Side-chain recognition between a minibinder and SdhE

The target is the FAD assembly factor SdhE from Alphaproteobacteria, or possibly one domain of it: MTVIPDSPDVVLRPKQKAVLFRAMRRTMSEVERIMQRFIAQELVHMDDVACDRFSELLNQSDADLWDWLTGIKTPPVSVNREDLHRLERYRRE

The starting binder has 65 residues: MSEAELEREIRVSKRFMKAAERKHERKMRASPKNRRRLQIRFNLLYDAHEVYVRGLERELRRLRA

The predicted pose of the binder on its target:
């Protein structure tokens, strides 16, 4: 399951690397686990447009992300709902 | 991003990586059987951090020019 790239042959583009770092820079372990799963499955398939768009979601606080992913709060209209929904898929084990 | 936001983002990122490095060292000592896997994953994170921060530093220099 944890298929974060662990081969020295993995090559990521700069925007993918930025997404990887920002996704891993979390302060809540619950959010960190969701991000690890997302990155393992999605990062290698993300083009630069998707990376830039997802980066906006990654700029949100872990508390806000968690509240939105669990349904405690409704995300603001400025938050991309499709990207949030894709991330929510990885909340369940 | 503003100059102040770039400066803050660089500081936060460097602080995070120092903590991540210490965590990596602890994991390496605690789990000798996993050392290769742990090293590969940390190297990937470290490389991603360097690319991200270098980009921010480049933008900061551009704004200050």

The site combines the target's N-terminal loop, including Ile4, Pro5, Asp6 and Pro8, with a helix bearing Lys17, Phe21, Arg22 and Met24, followed by Arg25. Binder helix 1 lies against target Phe21 and Arg25, while binder helix 2 runs from the loop along the target helix. All structures and binding outcomes here come from computation, and none from measurement. Each candidate is made from the baseline, the best design so far, and compared with it.

1. R37H replaces an arginine in binder helix 2 that forms a salt bridge with target Asp6. Placed in the baseline, it shifts predicted binding unfavorably and is not kept. No reliable bound arrangement emerges, but histidine, shorter and mostly uncharged, is probably a poorer partner for the aspartate.

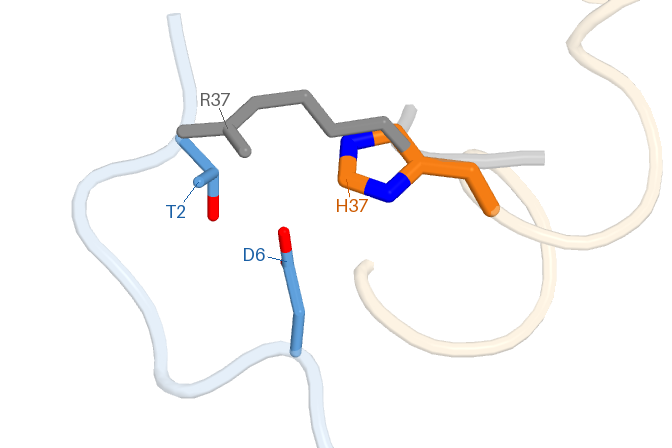
R37H is shown near target Thr2 and Asp6, with the old side chain gray, the new one orange and target residues blue. These views use one predicted model apiece and draw its polar contacts as dashes; the text follows the consensus of the predictions, so the two can differ.

2. A48G/Y52F alters binder helix 2, where Ala48 rests against target Lys17, Leu20 and Phe21, and Tyr52 against target Ala18, Phe21 and Arg22. The variant is expected to bind far more strongly and becomes the baseline. Gly48 only grazes the target, while Phe52 stays on target Phe21 and Arg22. Binder Phe16 gains target Met24, and binder Glu9 loses its salt bridge to target Arg22. Removing a methyl and a hydroxyl may let the helices settle together better, though neither substitution can be credited alone.

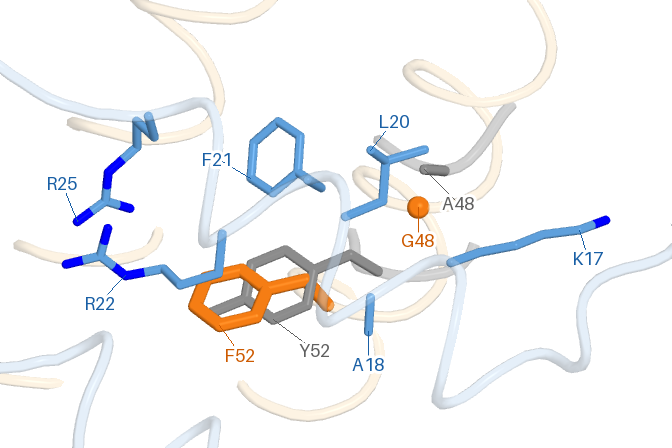
A48G/Y52F is shown with target Lys17, Ala18, Leu20, Phe21 and Arg22.

3. M17I/G48L changes binder Met17, which contacts target Phe21 from helix 1, and binder Gly48, which skims target Lys17, Ala18 and Phe21. With this pair, the modelled complex seems far more loosely bound, and the baseline stands. The binder's placement is uncertain. Leucine may crowd the target helix, although the branched isoleucine could also contribute.

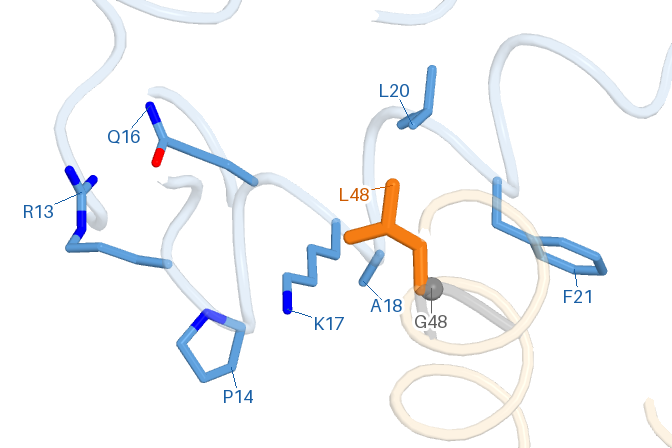
G48L, laid onto the earlier design's pose, is shown with target Lys17, Ala18, Leu20 and Phe21.

4. L44M exchanges a leucine in binder helix 2 that lies against target Ile4 and Pro5. The substitution shifts computed binding favorably and is carried forward. Met44 keeps those contacts and also reaches target Leu12 and Lys17. Its longer, unbranched chain probably adapts better to the space between the target's loop and helix.

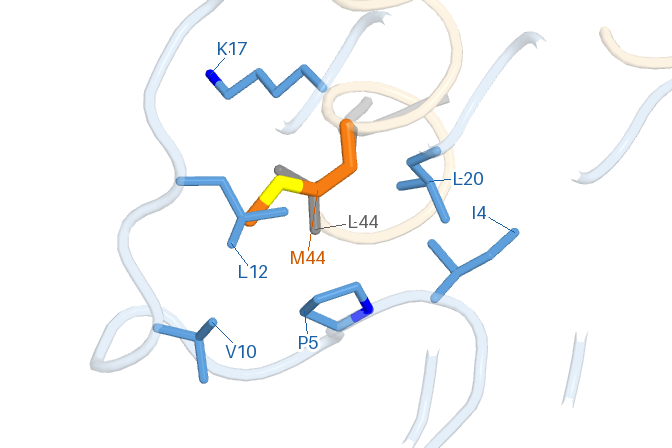
L44M is shown among target Ile4, Pro5, Leu12 and Lys17.

5. R41S shortens a side chain in binder helix 2 that touches target Ile4 and Asp6. The variant is predicted to bind on par with the baseline, which keeps Arg41. Serine touches the same residues, while binder Phe16 and Leu45 pick up target Met24 and binder Met44 leaves target Lys17. Arginine's length and charge appear dispensable here.

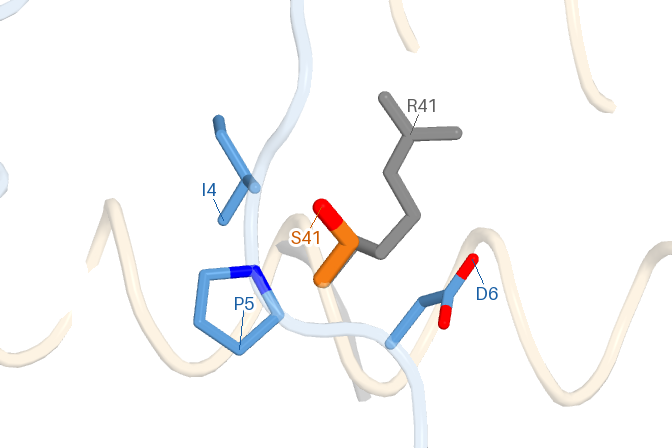
R41S is shown beside target Ile4, Pro5 and Asp6.

6. D47T replaces an aspartate in binder helix 2 that lies against target Lys17 and forms a salt bridge with it. With threonine, the predicted complex seems much more loosely bound, so Asp47 stays. Thr47 still touches the lysine, but the salt bridge is gone, and binder Met17 loses target Phe21. The missing charge is the likeliest cause, perhaps compounded by threonine's lower preference for helices.

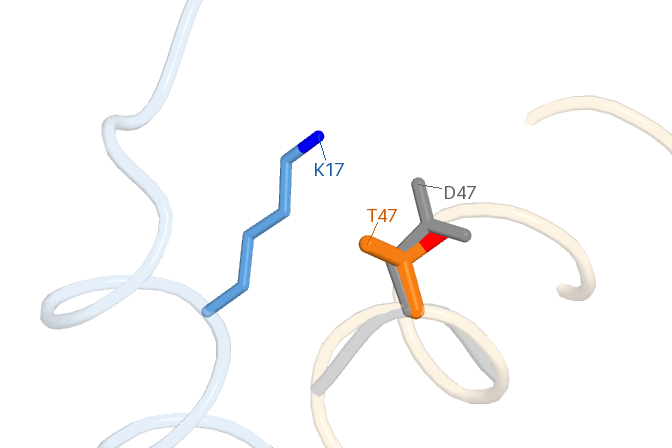
D47T is shown facing target Lys17.

7. R37Q/I40V alters the part of binder helix 2 facing the loop, where Arg37 pairs with target Asp6 and Ile40 covers target Asp6, Ser7 and Pro8. In the baseline, the pair produces a large unfavorable shift in predicted binding and is dropped. Gln37 scarcely reaches the aspartate, Val40 has no consistent contact, and binder Met44 loses target Pro5 and Lys17. The shorter side chains seem to release the loop, but their effects cannot be separated.

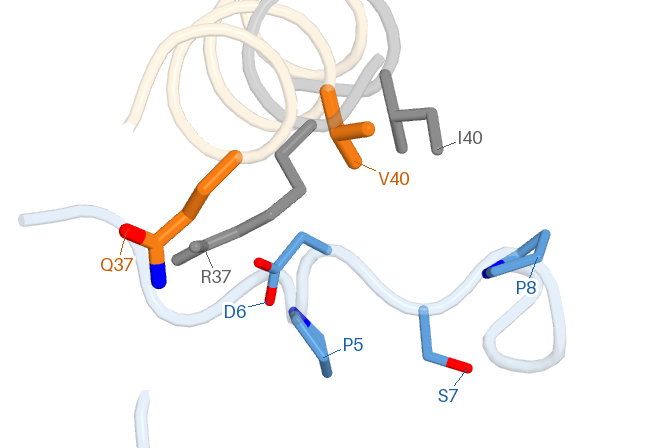
R37Q/I40V is shown along target Pro5, Asp6, Ser7 and Pro8.

8. F16Y adds a hydroxyl to a ring in binder helix 1 that sits against target Phe21 and Arg25. The variant is expected to bind about as well as the baseline, and Phe16 is retained. Tyrosine keeps the same partners, although binder Met17 slips off target Phe21. The ring probably supplies the useful packing, with little effect from the hydroxyl.

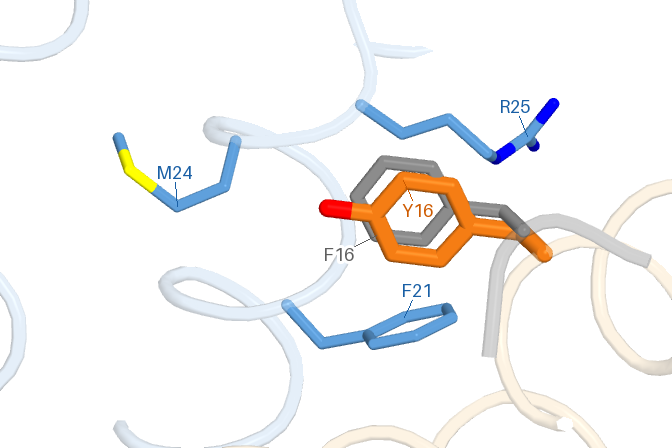
F16Y is shown with target Phe21, Met24 and Arg25.

9. I40P/G48R replaces binder Ile40, which lies on target Asp6, Ser7 and Pro8, and binder Gly48, which lightly meets the target helix. With both, the computed complex seems far looser, and neither is kept. No dependable pose is available to explain this. Proline may distort binder helix 2, and arginine may bring too much bulk and positive charge near target Lys17.

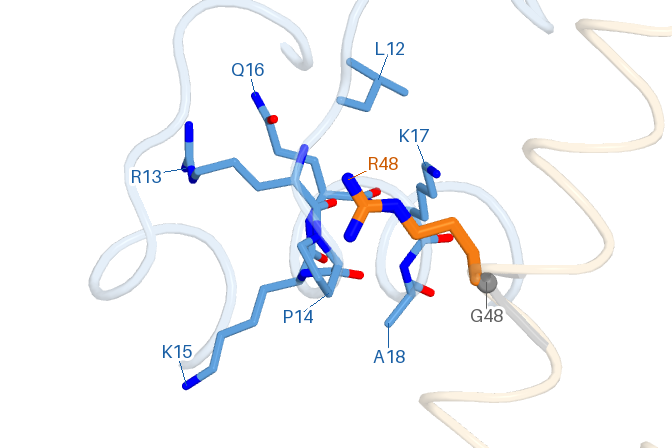
G48R, laid onto the earlier design's pose, is shown near target Pro14, Lys17 and Ala18.

10. S13V changes a serine in binder helix 1 that touches target Phe21. Introduced into the baseline, it shifts predicted binding sharply for the worse and is set aside. The variant has no clear docking position, so contacts offer no explanation. The space beside the target's ring may be too tight for a branched side chain, or the serine hydroxyl, which hydrogen-bonds to target Arg25 in the starting design, may matter.

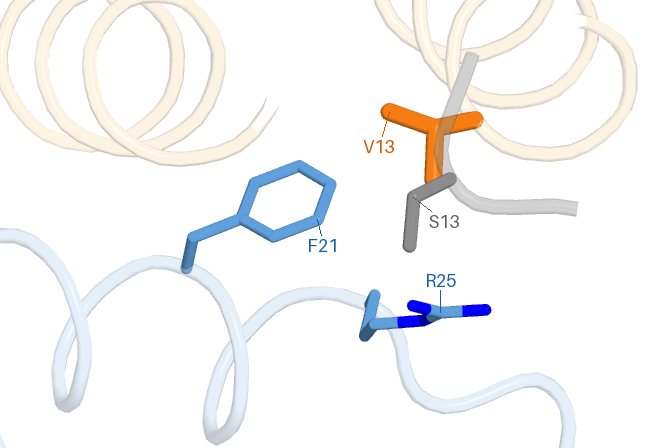
S13V is shown beside target Phe21 and Arg25.

11. M44I/D47N alters binder Met44, which contacts target Ile4, Pro5, Leu12 and Lys17, and binder Asp47, the charge partner of that lysine. The variant is predicted to bind far more weakly, leaving the baseline unchanged. Its bound geometry is unresolved. Losing the negative charge would fit the result for D47T, but isoleucine's shorter, stiffer shape may share the blame.

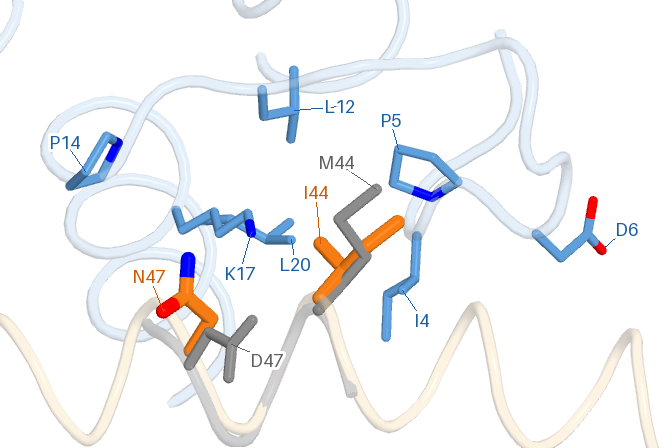
M44I/D47N, laid onto the earlier design's pose, is shown with target Ile4, Pro5, Leu12 and Lys17.

12. S13L/M44S enlarges binder Ser13, next to target Phe21, and shrinks binder Met44, which spans from target Ile4 and Pro5 to Leu12 and Lys17. With these substitutions, the modelled complex seems much less tightly bound, and the baseline holds. No trustworthy contacts can be read. Leucine plausibly shares valine's difficulty at position 13, while serine may leave a gap at position 44.

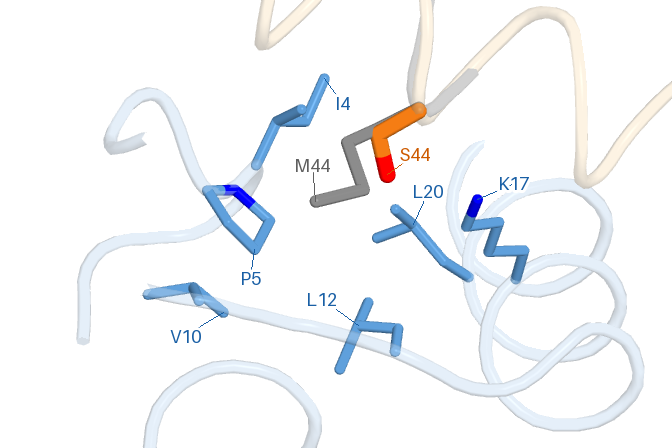
M44S, laid onto the earlier design's pose, is shown among target Ile4, Pro5, Val10, Leu12 and Lys17.

13. I40V/M44K trims binder Ile40, which covers target Asp6 to Pro8, and puts a charge in place of binder Met44, which touches target Ile4, Pro5, Leu12 and Lys17. The pair gives a strongly unfavorable shift in computed binding and is not adopted. Val40 retains only target Asp6. Lys44 touches target Pro5 and hydrogen-bonds to the backbone of target Ser7, which apparently does not repay the packing lost at both positions.

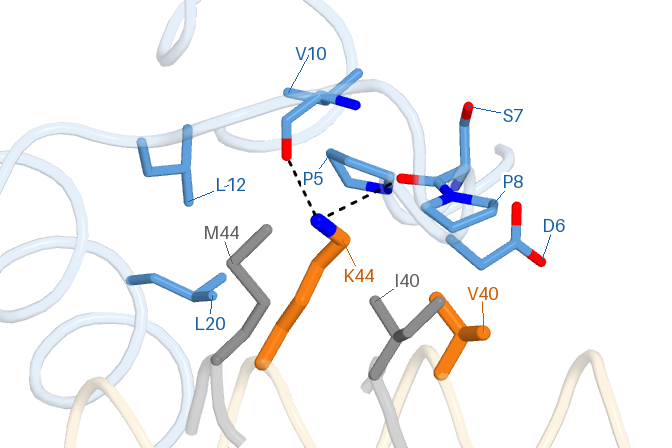
I40V/M44K is shown with target Pro5, Asp6, Ser7, Pro8 and Leu12.

14. H49F replaces a histidine in binder helix 2 that rests on target Phe21. The variant is expected to bind more strongly and becomes the baseline. Phe49 keeps the same partner, and binder Phe16 and Leu45 gain target Met24. Binder Met44 trades target Leu12 and Lys17 for Val10, while binder Val51 loses target Ala18. A nonpolar ring probably suits the hydrophobic cluster around target Phe21 better than a polar imidazole does.

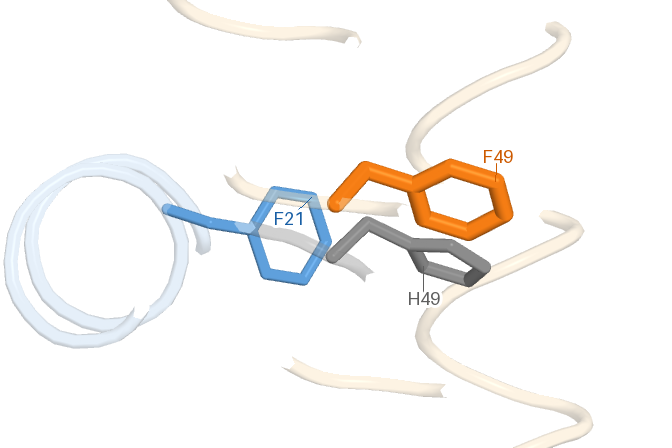
H49F is shown next to target Phe21.

15. F16L/R36S changes binder Phe16, now against target Phe21, Met24 and Arg25, and binder Arg36, which brushes target Pro8 from helix 2. With this pair, the predicted complex seems far more loosely held, and both are discarded. The binder cannot be placed with confidence. Since tyrosine is tolerated at position 16 and Arg36 is peripheral, loss of the aromatic ring is the likelier cause, though it is not isolated.

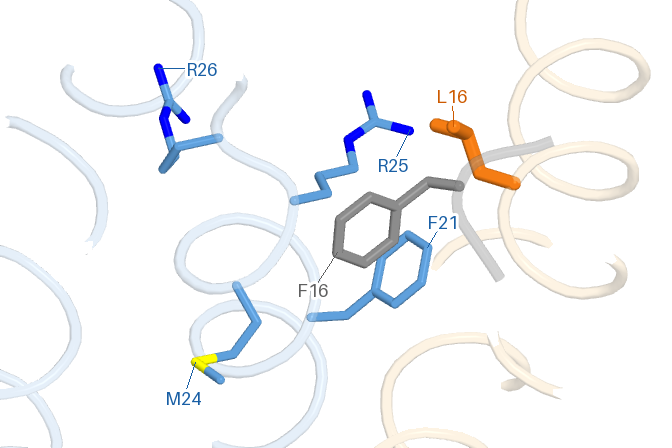
F16L is shown with target Phe21, Met24, Arg25 and Arg26.

16. V51L lengthens a side chain in binder helix 2 that sits against target Pro14 and Lys17. Placed in the baseline, it moves modelled binding unfavorably, so Val51 stays. Leu51 touches only the proline. Binder Ile40 loses target Asp6, and binder Met44 moves from target Val10 to Leu12, suggesting that the extra bulk nudges the helix out of position.

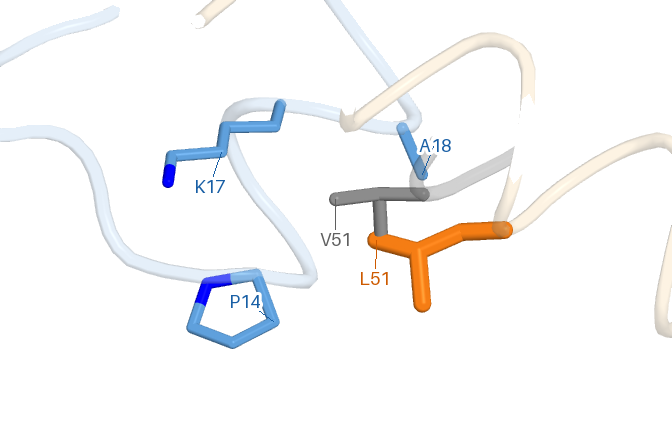
V51L is shown near target Pro14, Lys17 and Ala18.

17. R37M/M44R swaps the side chains of binder Arg37, salt-bridged to target Asp6, and binder Met44, which lies on target Pro5 and Val10. The variant is predicted to bind on par with the baseline and does not replace it. Met37 touches the aspartate without a salt bridge, while Arg44 contacts target Pro5 and hydrogen-bonds to the backbone of target Pro5, Ser7 and Val10. These bonds may offset the lost interactions, since arginine can engage more backbone carbonyls at once than lysine does in candidate 13.

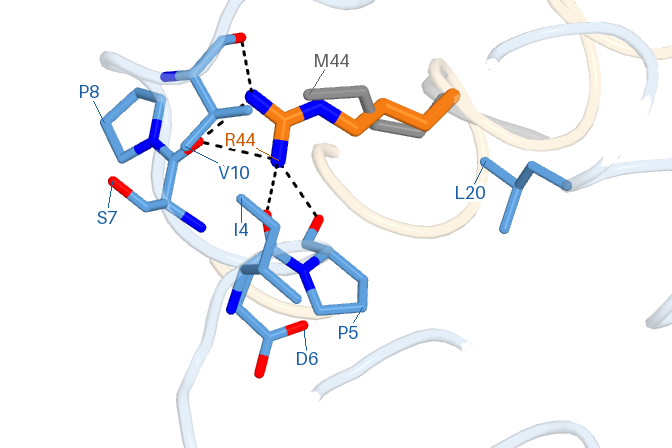
M44R is shown beside target Pro5, Asp6, Ser7, Pro8 and Val10.

18. F49A/F52R replaces binder Phe49, which contacts target Phe21, and binder Phe52, which covers target Ala18, Phe21 and Arg22. With both substitutions, the computed complex seems far more loosely bound, and the baseline stands. No convincing pose is found. Removing both rings probably breaks up the cluster around target Phe21, and the new arginine may also be repelled by target Arg22.

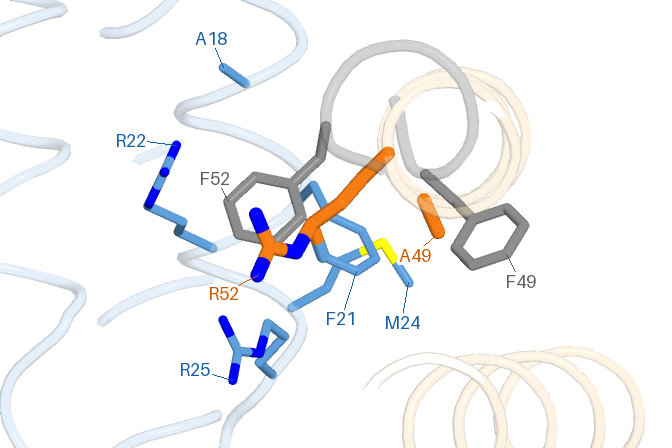
F49A/F52R is shown with target Ala18, Phe21, Arg22, Met24 and Arg25.

The best design overall is candidate 14, which carries L44M/A48G/H49F/Y52F. It is predicted to bind far more strongly than the starting binder, and its interface is modelled with confidence.

Its sequence is: MSEAELEREIRVSKRFMKAAERKHERKMRASPKNRRRLQIRFNMLYDGFEVFVRGLERELRRLRA

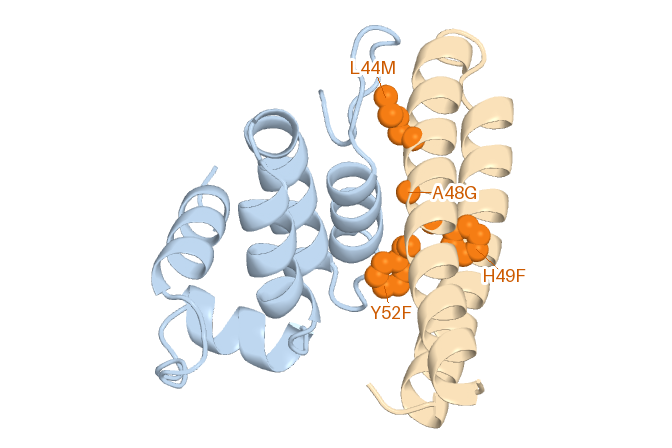
The final complex is shown with the target pale blue, the binder pale orange and the side chains changed by L44M/A48G/H49F/Y52F as orange spheres.

The predictions favor a binder that surrounds target Phe21 with a close-fitting, largely aromatic surface. On the binder, that means phenylalanine at position 49, probably phenylalanine at 52, and phenylalanine or tyrosine at 16. Compact residues suit the neighboring binder positions: serine at 13, valine rather than leucine at 51, and glycine at 48, although the evidence for glycine comes only from paired substitutions.

Beyond that cluster, the predictions favor aspartate at binder position 47 to pair with target Lys17. The target's loop is best served by binder Ile40 and a long, flexible residue at 44, either methionine for packing or, alongside Met37, arginine for backbone hydrogen bonds. Otherwise binder Arg37 is preferred opposite target Asp6, while binder position 41 tolerates serine. The changes to avoid, by these predictions, are added bulk at 13, 48 or 51, loss of the aromatic rings, a neutral residue at 47, and shorter side chains or proline at 40 and shorter ones at 44.